The starting design was a nanobody of 119 residues, modelled against an antibiotic biosynthesis monooxygenase from Iodobacter ciconiae. Its CDR1, CDR2 and nearby framework sat on a helical patch of the target, while CDR3 reached across to a strand. Every structure and outcome here reflects a computer model's view of the interface, and none was measured in a lab.

Target: MVGPVSPPPSNSNKHRPHTMSMYIFATLESLPHTVEEVRAVLRNMAVSSRQEPGCLHYQLLQSAEQPTLLHVFEEYKDAESISAHQASPHYQNYRQIISDKLARQPSVTIMTSLLTDRSGH

Starting nanobody: QVQLVESGGGLVQAGGSLRLSCAASGSITGIYFNGWYRQAPGKQRELVAAITTGGITQYADSVKGRFTISRDNAKNTVYLQMNSLKPGDTAVYYCNLMQLRGGYWQDYWGQGTQVTVSS

Residues are numbered sequentially along each chain, without an antibody numbering scheme. Every substitution was made in the nanobody and compared with the working design, the best one up to that point.

The first variant changed Met98 to Trp in CDR3, where the methionine rested against the target's Tyr91 and Arg95. The predicted call was reduced binding. No reliable pose emerged, and the broad indole may have been too bulky for this spot beside the helix.

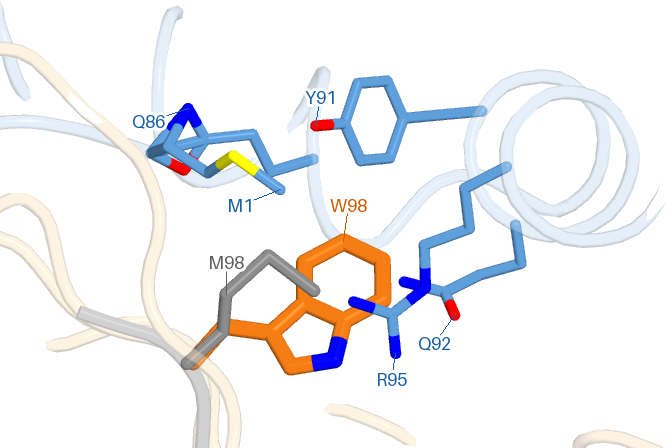
Met98 to Trp, laid onto the earlier pose near the target's Gln86, Tyr91, Gln92 and Arg95, with the old side chain gray, the new one orange and target residues blue. Here and below, any dashes link polar atoms that lie close in one sampled model; the text counts only contacts that most of the models share.

Next came Gln58 to Asn in CDR2, replacing a side chain that touched the target's Ala87. This variant was a stronger predicted binder and became the working design. Asn58 lay against the target's Pro89 instead, suggesting that a shorter amide fitted better where the helix ends.

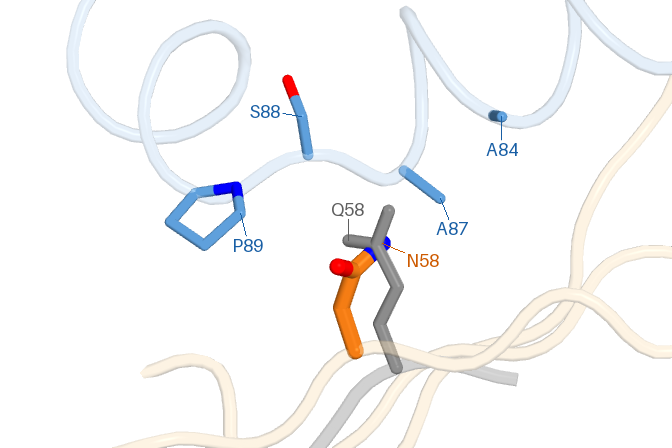
Gln58 to Asn, with the target's Ala87, Ser88 and Pro89.

Thr52 to Val altered a CDR2 residue that hydrogen-bonded to the target's Glu80 and nestled against it, Ser83 and Ala84. I read the prediction as a large loss for binding, with no dependable pose. Valine has nearly threonine's shape but lacks its hydroxyl, so the hydrogen bond probably mattered.

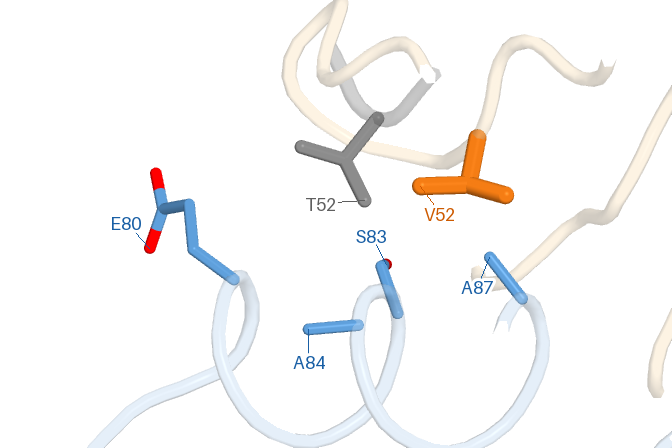
Thr52 to Val, with the target's Glu80, Ser83 and Ala84.

Asn58 to Arg replaced the new contact with the target's Pro89. Against the working design, predicted binding came out far worse, and the model could not place the nanobody with confidence. A long, charged side chain may suit this spot poorly, in keeping with asparagine beating glutamine.

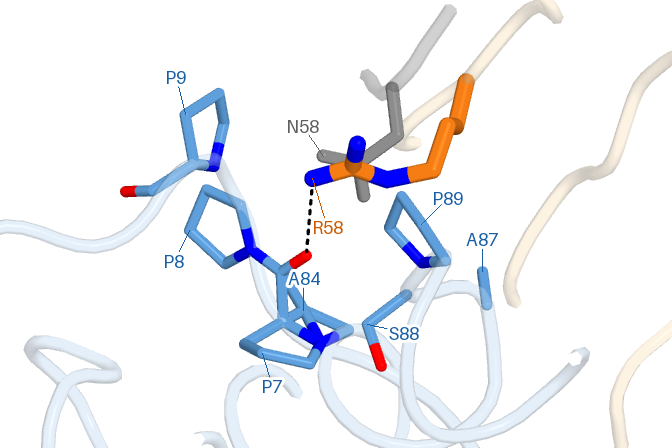
Asn58 to Arg, with target residues including Ala87, Ser88 and Pro89.

In CDR3, Tyr104 to Leu swapped out a ring that lay along the target's Gln105, Pro106 and Ser107. The prediction was sharply reduced binding, without a settled pose. Aromatic rings stack well on proline, and branched leucine probably could not supply the same flat surface.

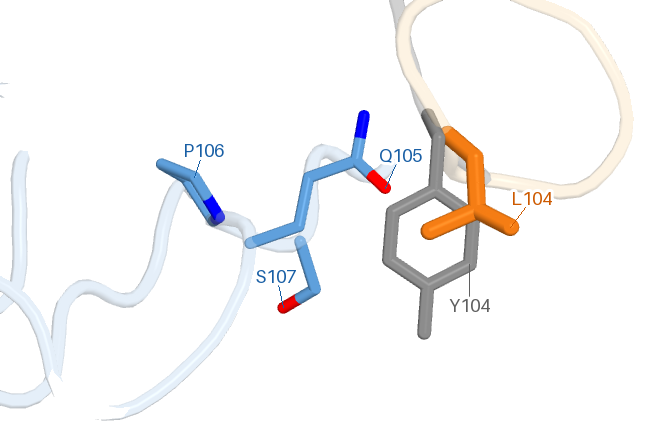
Tyr104 to Leu, with the target's Gln105, Pro106 and Ser107.

Gly54 to Asp added a side chain in CDR2 where the backbone hydrogen-bonded to the target's Glu80. The variant was a much weaker predicted binder, and its placement was uncertain. The position may have no room for a side chain, and an acid beside Glu80 could add repulsion.

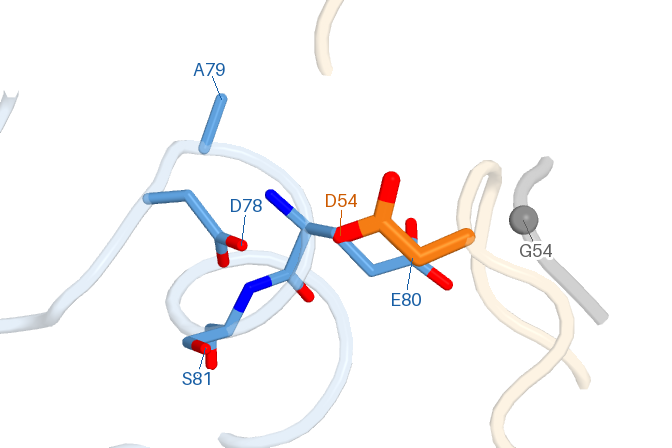
Gly54 to Asp, laid onto the earlier pose near the target's Asp78, Ala79 and Glu80.

Next door, Gly55 to Ala changed a residue that only grazed the target's Glu80. The modelled result amounted to a heavy loss, with no trustworthy pose. So faint a contact did not explain it, though glycine can adopt turn conformations that alanine finds costly.

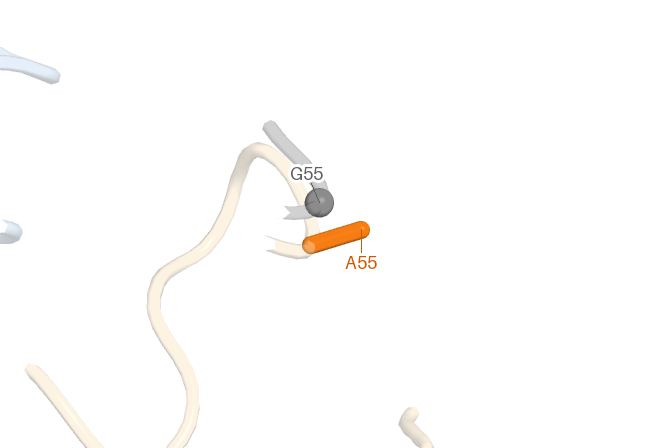
Gly55 to Ala, with no target residue near enough to be drawn.

Gly55 to Glu put a longer, acidic side chain at the same peripheral spot. Predicted binding was far worse than the working design's, and the pose was again unresolved. Since neutral alanine had fared similarly, loop shape seemed a likelier cause than charge alone.

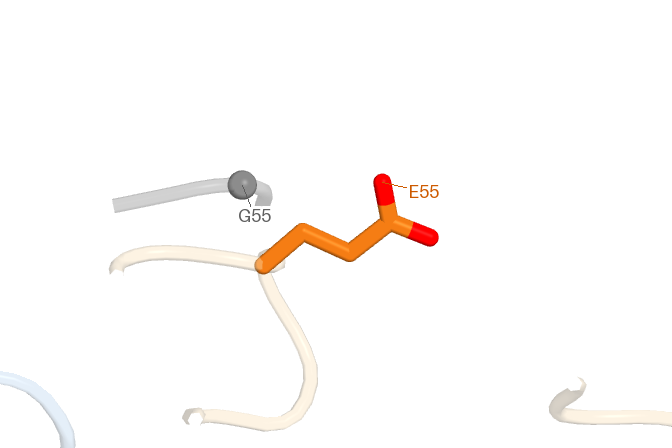
Gly55 to Glu, with no target residue within drawing range.

Gly54 to His returned to the backbone link with the target's Glu80. The computed call was greatly reduced binding, with no convincing pose. Histidine carries no negative charge, which pointed to crowding or backbone strain as a problem shared with aspartate.

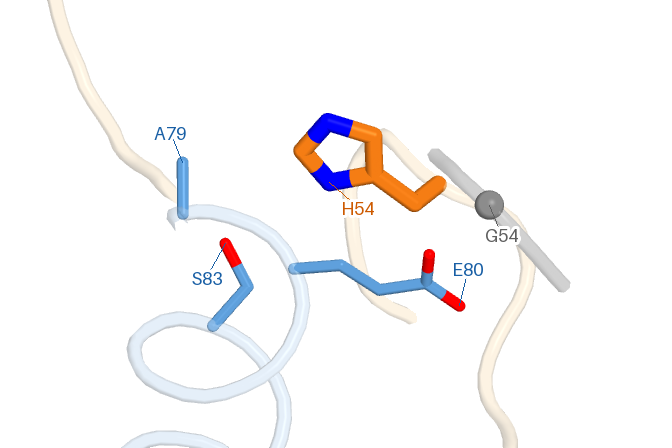
Gly54 to His, with the target's Ala79, Glu80 and Ser83.

One variant combined Trp105 to Ile with Asp107 to Lys in CDR3. The tryptophan leaned on the target's Ile82 and Gln86 and made a backbone hydrogen bond to its Gln105, while the aspartate formed a salt bridge with its Arg95. The pair gave a far weaker predicted binder with no reliable placement. Losing the large ring or setting lysine against arginine could each have hurt, but their effects could not be separated.

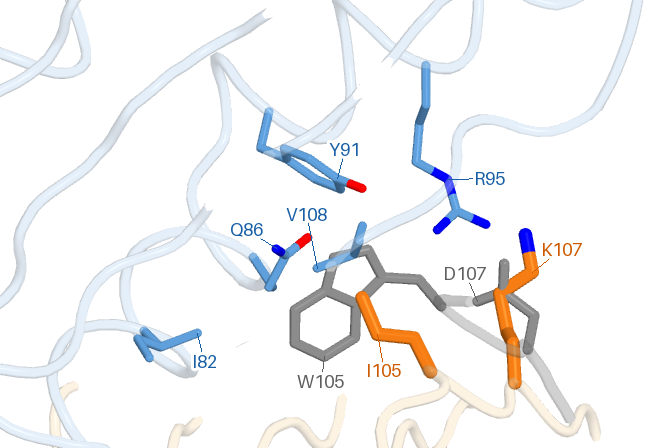
Trp105 to Ile and Asp107 to Lys, laid onto the earlier pose near the target's Ile82, Gln86 and Arg95.

In CDR1, Phe33 to Tyr added a hydroxyl to a ring seated on the target's Gln86 and Ala87. As I saw it, this was a major predicted loss, and the pose became doubtful. The ring may sit too snugly to accommodate an extra polar group.

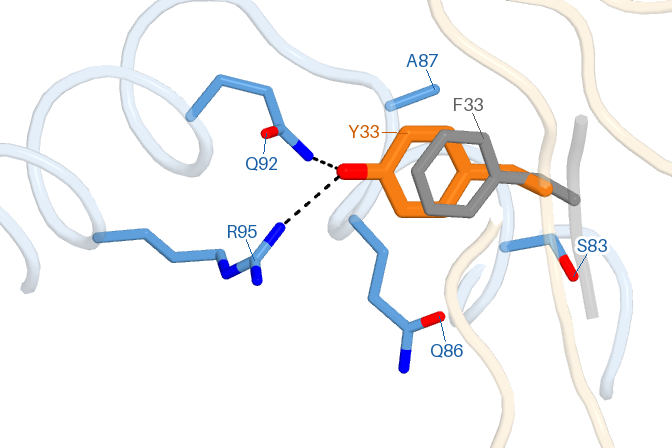
Phe33 to Tyr, with the target's Ser83, Gln86 and Ala87.

Leu100 to Tyr changed a CDR3 residue resting on Val108 and Ile110 of the target's strand. Predicted binding came out better, and the variant became the working design. Tyr100 kept that packing and hydrogen-bonded to the backbone of both residues, while the nanobody's Trp105 picked up contact with Ile110. Tyrosine likely suited the strand because it offers a ring for the hydrophobic side chains and a hydroxyl for the exposed backbone.

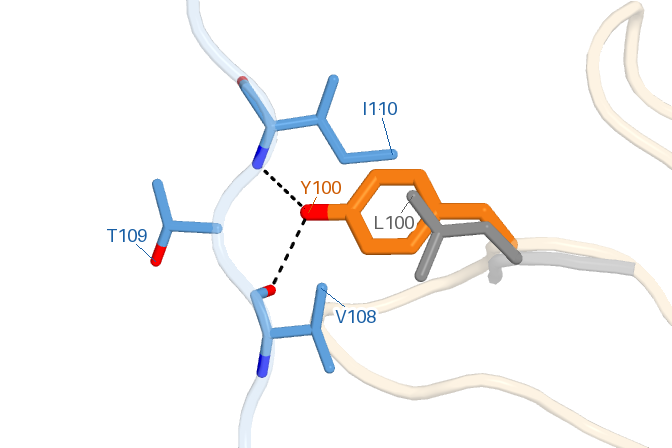
Leu100 to Tyr, with the target's Val108, Thr109 and Ile110.

Phe33 to Ile was then paired with Tyr100 to Leu, altering the ring on the target's Gln86 and Ala87 and the residue bonded to its strand. The prediction called for much reduced binding. Both replacements touched the same partners, but the hydrogen bonds from position 100 vanished. The nanobody's Tyr32 also lost a backbone hydrogen bond to the target's Ser83, and its Thr52 and Trp105 lost contact with the target's Ala84 and Ile110, respectively. Undoing the tyrosine probably cost something, leaving the share due to Ile33 unclear.

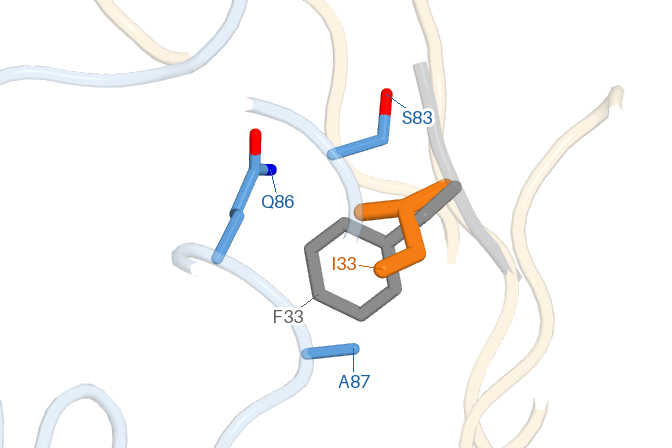
Phe33 to Ile, with the old nanobody laid onto the new pose near the target's Ser83, Gln86 and Ala87.

Thr53 to Pro arrived together with Met98 to Asn. The CDR2 threonine just brushed the target's Glu80, and the methionine by then lay against its Gln86 and Tyr91. This variant was a stronger predicted binder, and both substitutions entered the working design. Pro53 lightly touched Glu80 and Ser83, while Asn98 and the nanobody's Trp105 each gained a hydrogen bond to Gln86. Packing was lost between the nanobody's Ala50, Thr52 and Trp105 and the target's Ala87, Glu80 and Ile110, respectively. The new polar contacts or a stiffer CDR2 may have outweighed that, but neither substitution was tested alone.

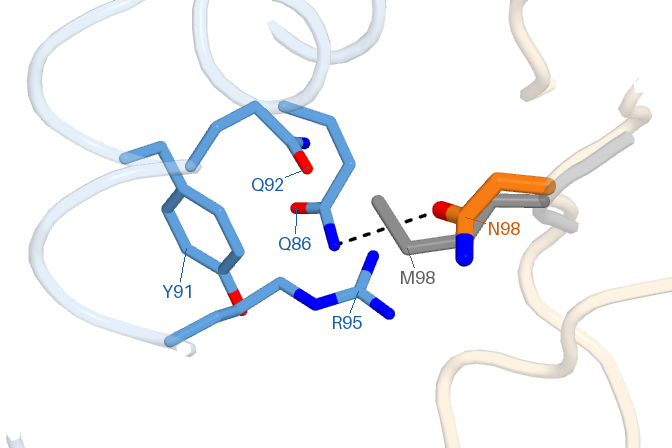
Met98 to Asn, with the target's Gln86, Tyr91, Gln92 and Arg95.

Gly54 to Pro again changed the residue whose backbone bonded to the target's Glu80. I took the prediction as a steep loss for binding. Pro54 still touched Glu80, but the nanobody's hydrogen bonds from positions 52 and 54 were gone, as was the contact between its Ile56 and the target's Ala84. Proline has no backbone NH to donate and probably distorted the turn as well.

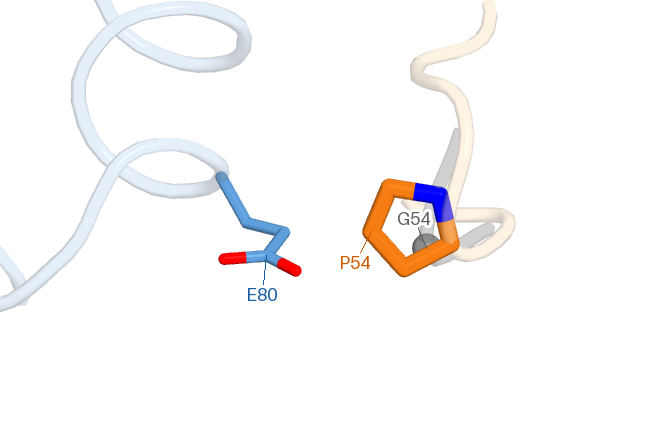
Gly54 to Pro, with the target's Glu80.

Gly55 to Asp revisited the glycine at the fringe of the target's Glu80. Predicted binding was about equivalent, so the working design kept glycine. Asp55 made the same glancing contact. Aspartate tolerates glycine-like turn conformations better than alanine or glutamate do, which might explain the difference, although the design had also changed since those variants and now had Pro53 nearby.

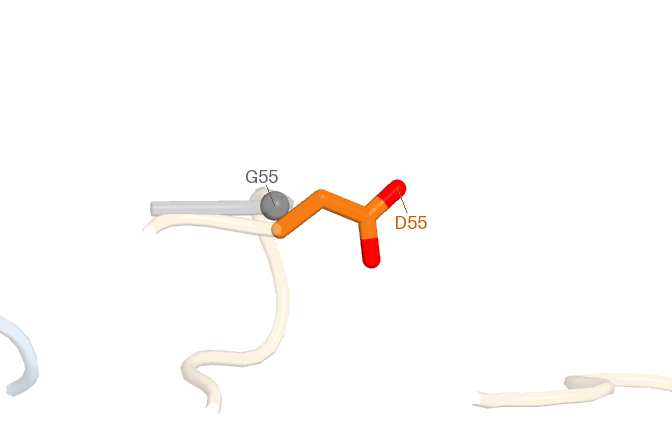
Gly55 to Asp, with no target residue close enough to appear.

Phe33 to Arg with Tyr100 to Asp put charges in place of the rings on the target's Gln86 and Ala87 and on its Val108 and Ile110. The predicted call was severely reduced binding, with no credible pose. Both sites probably need nonpolar surface, though neither substitution could be blamed individually.

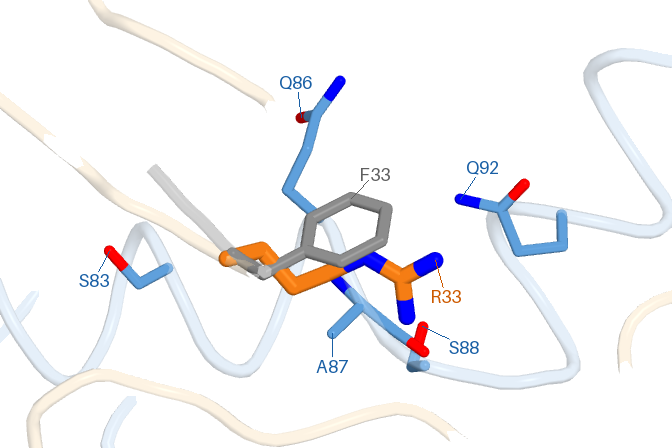
Phe33 to Arg, laid onto the earlier pose near the target's Ser83, Gln86 and Ala87.

The best design overall carried Thr53 to Pro, Gln58 to Asn, Met98 to Asn and Leu100 to Tyr. It was predicted to bind far better than the start, with a confidently modelled interface.

Final nanobody: QVQLVESGGGLVQAGGSLRLSCAASGSITGIYFNGWYRQAPGKQRELVAAITPGGITNYADSVKGRFTISRDNAKNTVYLQMNSLKPGDTAVYYCNLNQYRGGYWQDYWGQGTQVTVSS

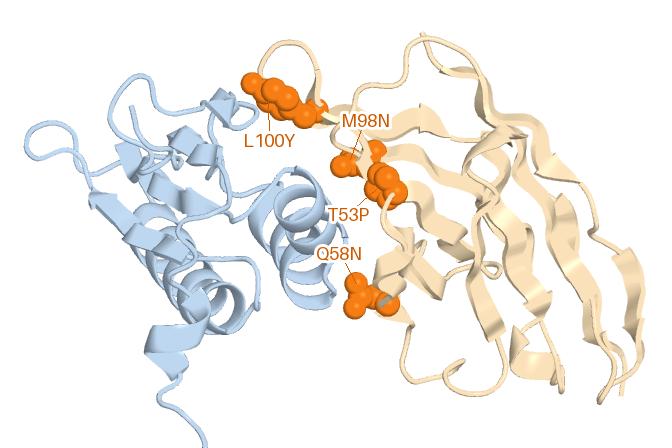
The final complex, with the target pale blue, the nanobody pale orange and the side chains that differ from the start as orange spheres.

For this target, the predictions favor a binder that holds both the helical patch and the strand. At the target's Glu80, they favor hydrogen bonds from a hydroxyl at binder position 52 and the backbone of Gly54. Along the helices, they favor the binder's Phe33 on Gln86 and Ala87 and its short Asn58 by Pro89. A small polar residue at binder position 98 fitted beside Gln86, though that evidence came only with Pro53. The binder's Trp105 on the target's Ile82 and Gln86, and its Asp107 opposite Arg95, look worth keeping, but were only changed together.

On the strand side, the predictions favor the binder's Tyr100 for both packing and backbone hydrogen bonds at the target's Val108 and Ile110, and its aromatic Tyr104 over Pro106. In the binder, they argue against losing the hydroxyl at 52, replacing Gly54, putting alanine or glutamate at 55, adding a hydroxyl to Phe33, or placing arginine at 58 or tryptophan at 98.